The target is a bacterial phosphatase of the PAP2 family.

Target sequence: MLNSPELLQKLRPFSIENLEDIGDILQYALPWAALLALALQGDVRAAQNWTYAGLSTTALTHLLKLIFNFTPLGRRPNGSSYSFPSGHTSSAFMGAAFVHFQFGFPWAIAPYLLAGLTGYSRIWAKEHWVRDVIAGAALGIGMVYLFLATR

Starting nanobody, numbered sequentially along the chain: EVQLVESGGGLVQPGGSLRLSCAASGFLFFINHMSWVRQAPGKGLEWIGRIESLGDTYYNPSLESLVTISRDNSKNTLYLQMNSLRAEDTATYYCARTRGIIYPDPLRAIDYWGQGTTVTVSS

Folding the sequences together gives this model.
Amino acid sequence: MLNSPELLQKLRPFSIENLEDIGDILQYALPWAALLALALQGDVRAAQNWTYAGLSTTALTHLLKLIFNFTPLGRRPNGSSYSFPSGHTSSAFMGAAFVHFQFGFPWAIAPYLLAGLTGYSRIWAKEHWVRDVIAGAALGIGMVYLFLATR
Amino acid sequence: EVQLVESGGGLVQPGGSLRLSCAASGFLFFINHMSWVRQAPGKGLEWIGRIESLGDTYYNPSLESLVTISRDNSKNTLYLQMNSLRAEDTATYYCARTRGIIYPDPLRAIDYWGQGTTVTVSS
Repeated sequence: MLNSPELLQKLRPFSIENLEDIGDILQYALPWAALLALALQGDVRAAQNWTYAGLSTTALTHLLKLIFNFTPLGRRPNGSSYSFPSGHTSSAFMGAAFVHFQFGFPWAIAPYLLAGLTGYSRIWAKEHWVRDVIAGAALGIGMVYLFLATR
Repeated sequence: EVQLVESGGGLVQPGGSLRLSCAASGFLFFINHMSWVRQAPGKGLEWIGRIESLGDTYYNPSLESLVTISRDNSKNTLYLQMNSLRAEDTATYYCARTRGIIYPDPLRAIDYWGQGTTVTVSS
């Protein structure tokens, strides 16, 4: 006979962990789906710009986490550290912004909504403050703009 | 490899009409914006207009009454219809692929160019 905890776990509806798992997936799915579209685009220069924007977003996100962890900005709602800025959000918005600036805004509507959902999943899970999510989004969009608009 | 091959150029009399075609290959045509650009002999590049992936068109205001841009995504083909042609419309006409970024100078958004087709408007 199944014990009660195992049965109750099987009957659980969507949980906070389920939404967080969706955000965990989207932080990778959005930039990598953008890279797939570039491969079908057949443009090596665009793929190079994706690589530069992705590496710069990741590097700057981690650098800022290290710097601001010495300040109150580094405290997460759940008490953990390395809060500012949100890495899930910067990665997801990097992917969405790349679709936006390479292919045009209509193709980016769904990616931006999914990137927004990624940011929301972090706030709901108590992993980040709204300020961390906004900063992450600005970072991802800004790095894509920097490499696409100036190259 | 990305290829843009223009055709339909040639000699046409003043007042005549001409339709240029551009065959696109090596990329996903339907998700990309496309543009037409021309260059008259001894002059700089002049942006004619763009057609976005979903069909919206934007034109150089000085040429808007003379030209119509269209696309056929099933044939991966871009078109430029020109009417009431004048001698000053003599130029090399280029098909171009255009990124989604909007610049004040629309030529900056172009990432691939065709080889061009020459249109001569002369008696």

All structures and binding outcomes here are computed, not measured.

The first variant makes two swaps in the nanobody's CDR3, Arg97 to Tyr and Gly100 to Pro. Arg97 forms a salt bridge with target Asp43, and Gly100 hydrogen-bonds, backbone to backbone, with target Phe101 and Gln102. Benchmarked against the template, meaning the best design so far, the variant ranks far lower for predicted binding. No reliable pose emerges. Tyrosine lacks the charge and proline the backbone NH, so either could be responsible.

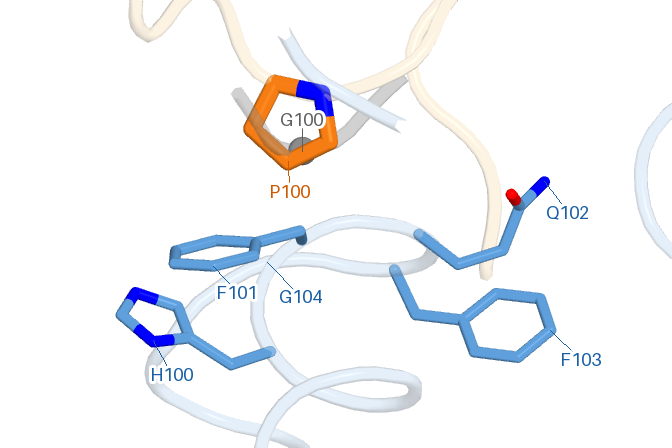
Gly100 to Pro beside target Phe101 and Gln102, with the old residue gray, the new one orange and target residues blue. Only one of the repeated predictions is pictured each time, with dashes for its possible hydrogen bonds; only those that persist from model to model count as bonds in the text.

Next come Leu28 to Phe in CDR1 and Tyr112 to Arg in CDR3. Leu28 grazes target Leu40, while Tyr112 rests against target Asp43. Per the model, the pair probably lowers affinity. Phe28 brushes target Gln41, and Arg112 gains a salt bridge to Asp43. These contacts do not explain the loss.

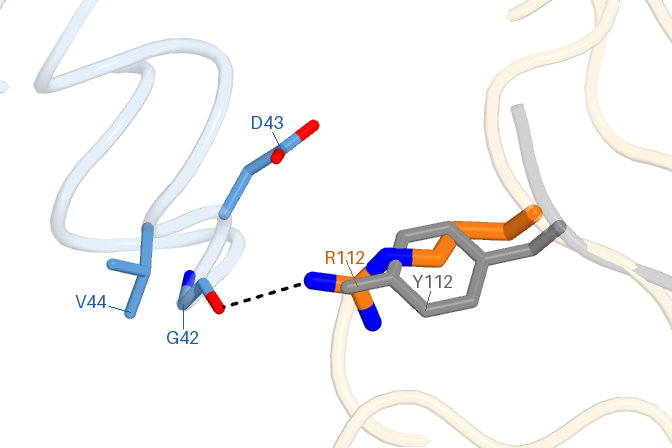
Tyr112 to Arg beside target Asp43.

Consider Leu28 to Tyr with Arg99 to Asp. Leu28 lies at the fringe, near target Leu40, and Arg99 in CDR3 hydrogen-bonds to the backbone of target Leu148. The predicted consequence is greatly weakened binding, with no dependable placement. Aspartate cannot donate a hydrogen bond to a backbone carbonyl, which may be the trouble.

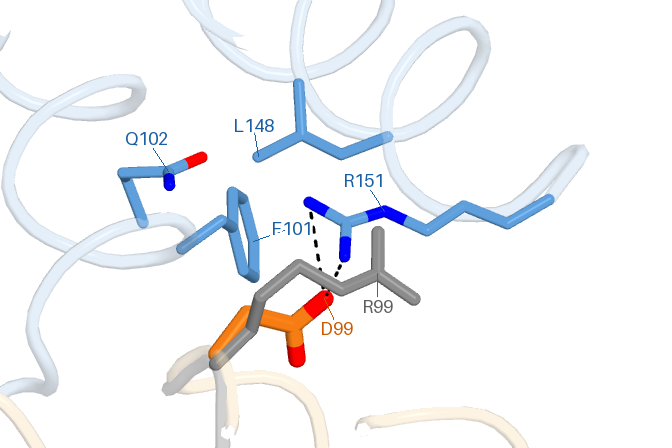
Arg99 to Asp near target Leu148 and Arg151.

Phe27 to Thr removes a CDR1 ring lying against target Gln41, while Arg97 to His changes the partner of target Asp43. This variant's computed binding is much weaker than the template's. Its pose is uncertain, but histidine, short and mostly neutral, is unlikely to sustain the salt bridge.

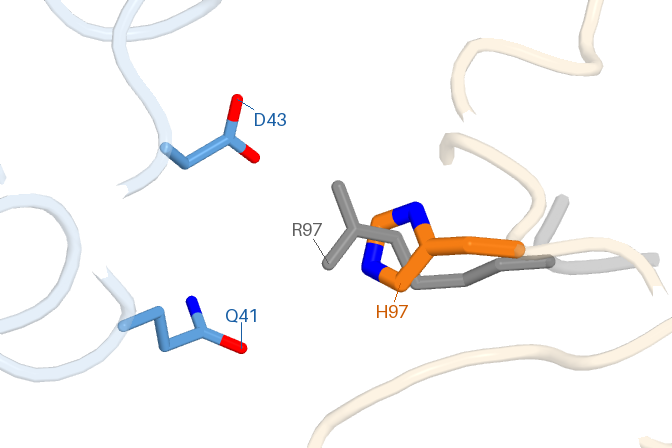
Arg97 to His near target Gln41 and Asp43.

Now take Ile31 to Leu and Arg99 to Lys. Ile31 in CDR1 sits against target Phe103 and Trp107, and Arg99 bonds to the target backbone at Leu148. Introducing both is expected to raise binding, and this variant becomes the template. Both new residues keep the old contacts. A subtly better fit is plausible, though neither swap can be credited alone.

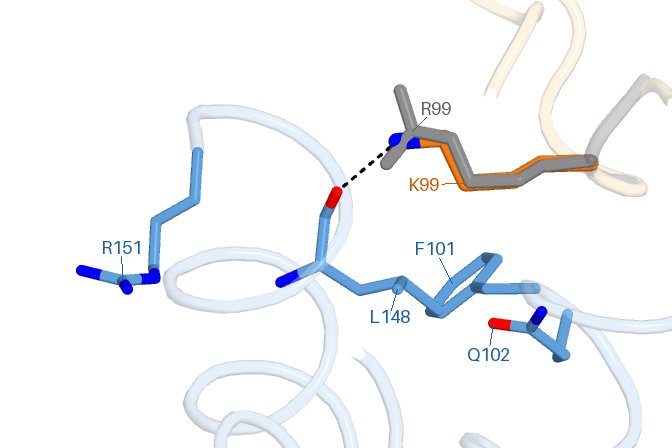
Arg99 to Lys near target Leu148 and Arg151.

Within CDR1, Leu28 to Pro is paired with Asn32 to Phe. In this template Leu28 skims target Gln41, and Asn32 leans on target Phe103. The variant ranks far below the template for predicted binding. The model cannot settle on a pose; proline may distort the loop, or phenylalanine may be too bulky.

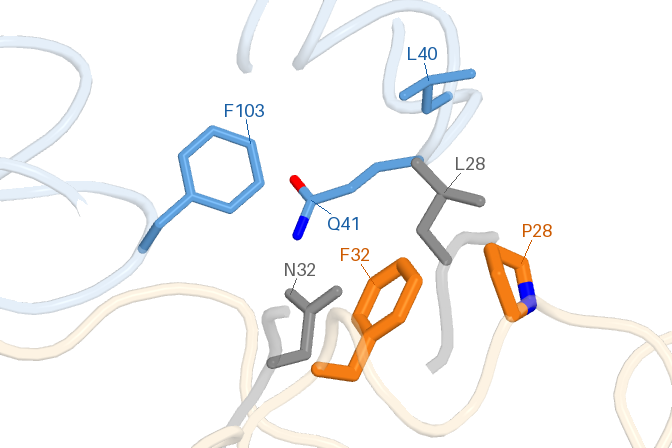
Asn32 to Phe and Leu28 to Pro near target Leu40, Gln41 and Phe103.

Phe27 to Leu and Leu28 to Met both concern target Gln41, which Phe27 contacts fully and Leu28 lightly. Per the model, they probably leave affinity about the same, so the template stays. Met28 takes over the packing as Leu27 recedes, and nanobody Val2 meets target Asp43. Gains and losses may cancel.

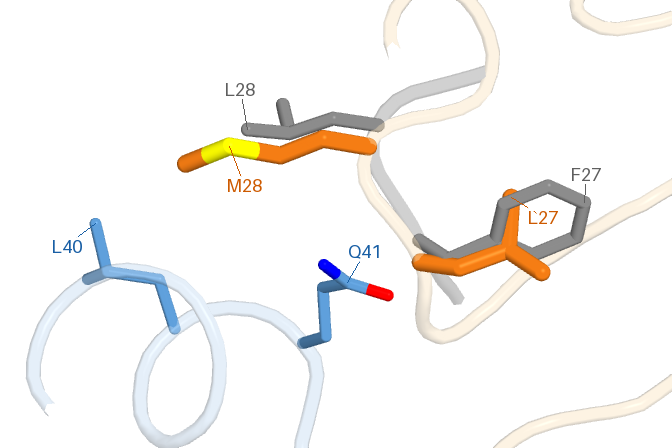
Leu28 to Met and Phe27 to Leu beside target Leu40 and Gln41.

The next variant combines the reversal Leu31 to Ile with His33 to Trp, also in CDR1. Leu31 contacts target Phe103 and Trp107, while His33 only just reaches target Phe103 and Gly104. The modelled consequence is strengthened binding, and both swaps carry forward.

Ile31 keeps the packing and adds a hydrogen bond from its backbone to Trp107. Trp33 lies on Gly104 and hydrogen-bonds to the backbone of Phe103. Elsewhere, nanobody Arg97 engages target Gln41 and nanobody Asp111 bonds to target Gln102, though nanobody Ile101 loses its backbone bond to target Phe101. Tryptophan plausibly suits this exposed backbone by offering both a flat face and an NH donor, but its effect is not isolated.

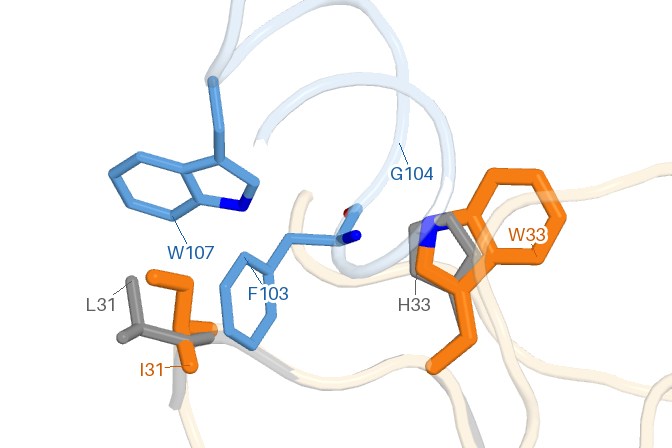
Leu31 to Ile and His33 to Trp beside target Phe103, Gly104 and Trp107.

Arg97 to Tyr returns, now with Gly100 to Val. Arg97 holds target Gln41 and Asp43, and Gly100 pairs with the target backbone at Phe101 and Gln102. Predicted binding is much weaker than the template's, and no trustworthy pose results. Besides the lost charge, branched valine may obstruct the close backbone approach that glycine allows.

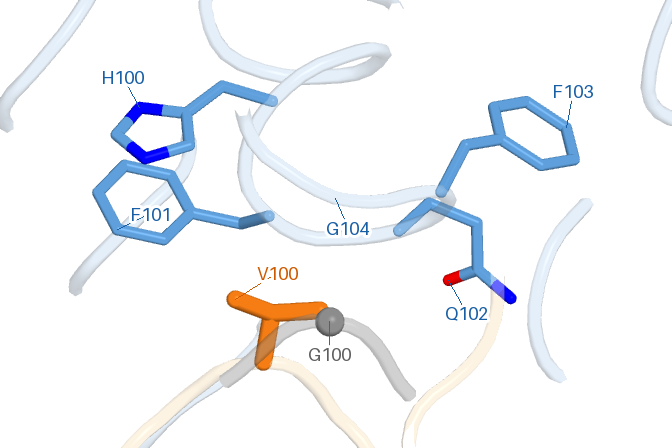
Gly100 to Val beside target Phe101 and Gln102.

Arg97 to Lys alters the same link to target Gln41 and Asp43, while Tyr112 to His changes a residue now without a steady partner. Introducing them is expected to lower binding. Lys97 keeps the salt bridge but loses Gln41, His112 settles against Asp43, and nanobody Asp111 releases target Gln102. The drop is smaller than in variants that remove the charge at 97, suggesting that charge matters and arginine's reach adds something more.

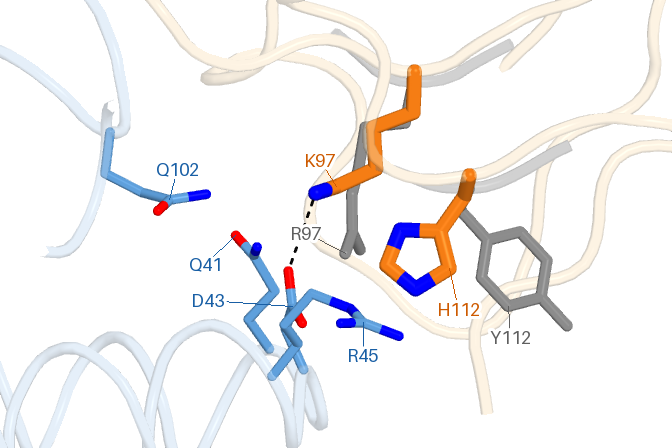
Arg97 to Lys and Tyr112 to His near target Gln41, Asp43 and Gln102.

Back in CDR1, the swaps are Leu28 to Gln and Phe30 to Leu. The old residues rest on target Leu40 and Trp107, respectively. Against the template, the variant ranks far lower for computed binding. Gln28 engages target Gln41, but nanobody Phe27 and Asn32 let go of it, and Leu30 hardly reaches Trp107. Lost packing between aromatic rings is a likely contributor.

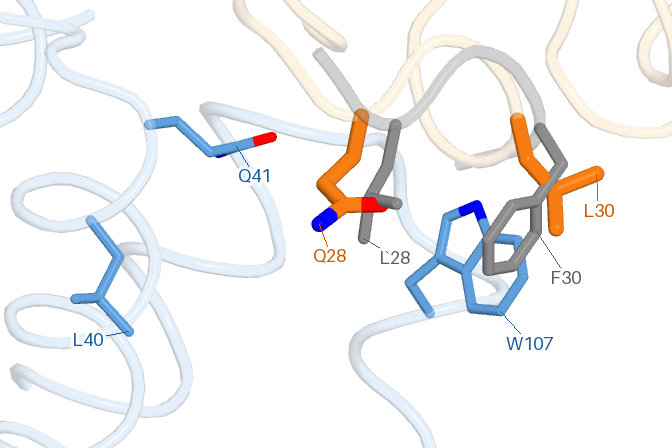
Leu28 to Gln and Phe30 to Leu near target Leu40, Gln41 and Trp107.

Phe30 to Tyr comes with Trp33 to Leu. Phe30 lies against target Trp107, while Trp33 covers target Gly104 and bonds to the target backbone at Phe103. Per the model, affinity probably falls. Tyr30 only grazes Trp107, and Leu33 touches Phe103 without the hydrogen bond. Either may be costly, and an aromatic ring at 30 does not by itself guarantee the packing.

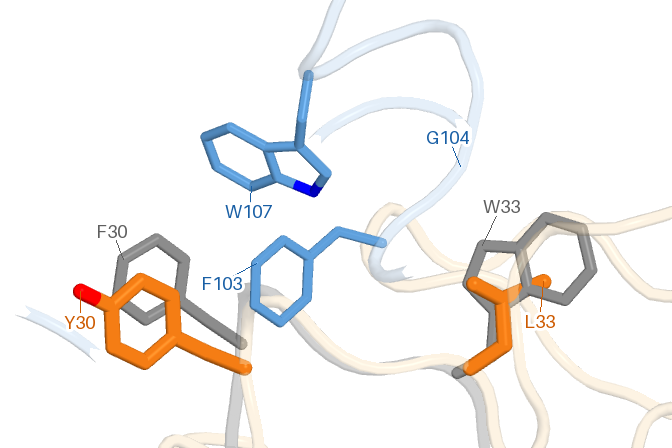
Trp33 to Leu and Phe30 to Tyr beside target Phe103, Gly104 and Trp107.

Trp33 to Tyr and Lys99 to Phe replace side chains that bond to the target backbone at Phe103 and Leu148, respectively. The predicted consequence is sharply weakened binding. Tyr33 still covers target Gly104, and Phe99 contacts target Gln102, Leu148 and Arg151, but both hydrogen bonds vanish, as does nanobody Arg97's hold on target Gln41. Packing seems a poor substitute for these polar links.

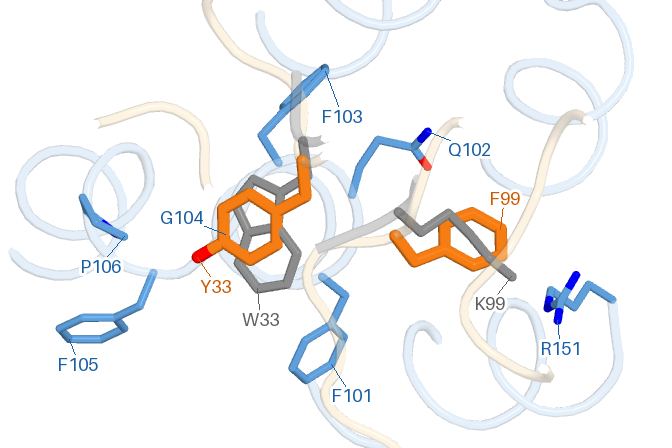
Lys99 to Phe and Trp33 to Tyr near target Gln102, Phe103, Gly104 and Arg151.

Next are Gly26 to Glu in CDR1 and Tyr103 to Leu in CDR3. Gly26 skirts target Leu40 through Gly42, while Tyr103 rests on target Ala149 and bonds to its backbone. This variant's modelled binding is stronger than the template's, so it takes over as template.

Glu26 merely brushes target Gln41. Leu103 gives up the hydrogen bond but contacts both Tyr145 and Ala149 on a target helix. Nanobody Ile101 also reaches Tyr145 and regains its backbone bond to target Phe101. Better hydrophobic packing is the likely reason, although Glu26 may contribute.

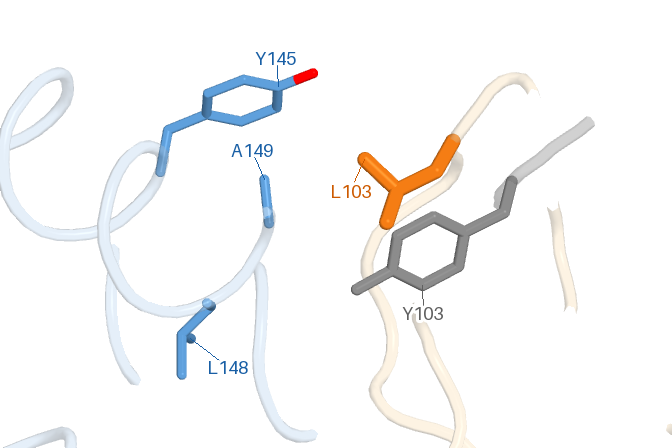
Tyr103 to Leu beside target Tyr145, Leu148 and Ala149.

Leu28 to Ile is paired with Tyr112 to Leu. The backbone of Leu28 now bonds to target Gln41, and Tyr112 lightly touches target Asp43 through Arg45. Introducing them is expected to leave binding about the same, and the template is kept. Ile28 shifts to target Leu40, nanobody Asn32 picks up a bond to Gln41, and Leu112 has no lasting contact. The ring at 112 appears dispensable here.

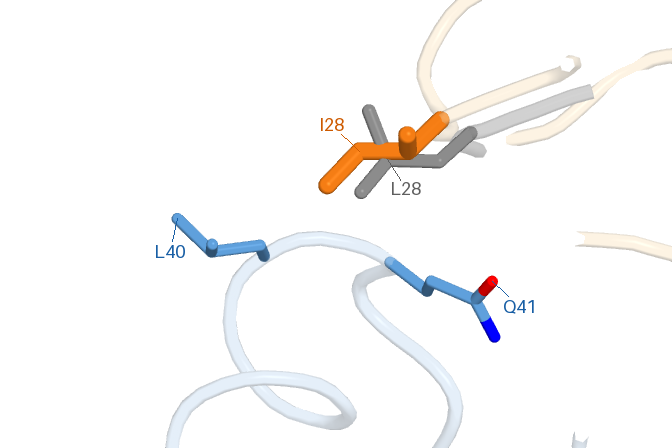
Leu28 to Ile beside target Leu40 and Gln41.

Arg97 to His is combined with Ile101 to Trp in CDR3. Arg97 pairs with target Asp43, and Ile101 nestles among target Phe101, Tyr145, Leu148 and Ala149. Benchmarked against the template, the variant ranks far lower for predicted binding. His97 loses the salt bridge, Trp101 retains only Phe101, and nanobody Lys99 loses its bond to Leu148. The missing charge and an oversized ring may both matter.

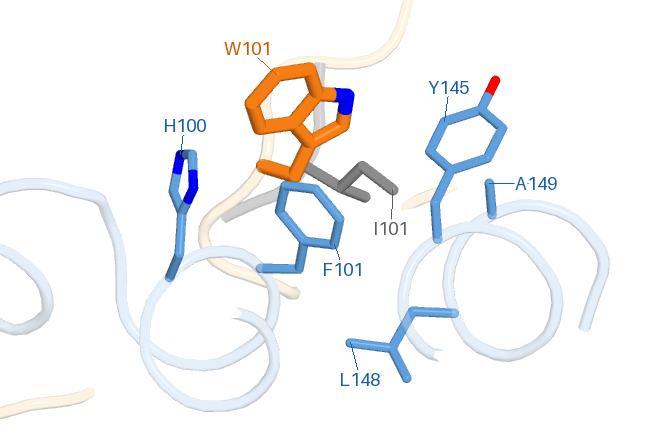
Ile101 to Trp near target Phe101, Tyr145, Leu148 and Ala149.

The best design overall carries Gly26 to Glu, His33 to Trp, Arg99 to Lys and Tyr103 to Leu. It ranks far above the start for predicted binding, and its interface is modelled with confidence.

Final sequence: EVQLVESGGGLVQPGGSLRLSCAASEFLFFINWMSWVRQAPGKGLEWIGRIESLGDTYYNPSLESLVTISRDNSKNTLYLQMNSLRAEDTATYYCARTKGIILPDPLRAIDYWGQGTTVTVSS

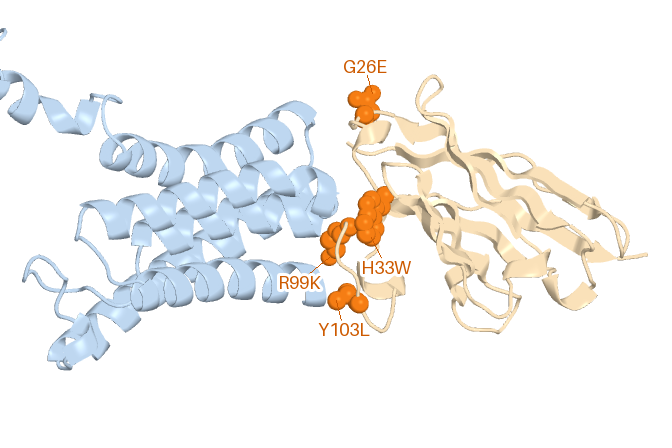
The final complex, with the target pale blue, the nanobody pale orange and side chains that differ from the start as orange spheres.

The predictions favor a CDR3 with arginine at 97 for target Asp43, a hydrogen-bond donor such as lysine at 99 for the target backbone at Leu148 and Arg151, and glycine at 100 for backbone pairing. Medium aliphatic side chains, Ile101 and Leu103, suit the target helix around Tyr145 and Ala149.

In CDR1, they favor Phe30 and Ile31 against target Trp107, and Trp33 over target Phe103 and Gly104. Ser53 and Leu54 of CDR2, never varied, add contacts to target Trp107 and Pro106. Nanobody position 28 accepts methionine or isoleucine in the pairs tested.

Because all swaps come in pairs, individual blame is tentative. Still, the predictions argue against removing the positive charge at nanobody positions 97 or 99, replacing Gly100 or Phe30, putting proline at 28, placing large rings at 32 or 101, and giving up the hydrogen bond from Trp33.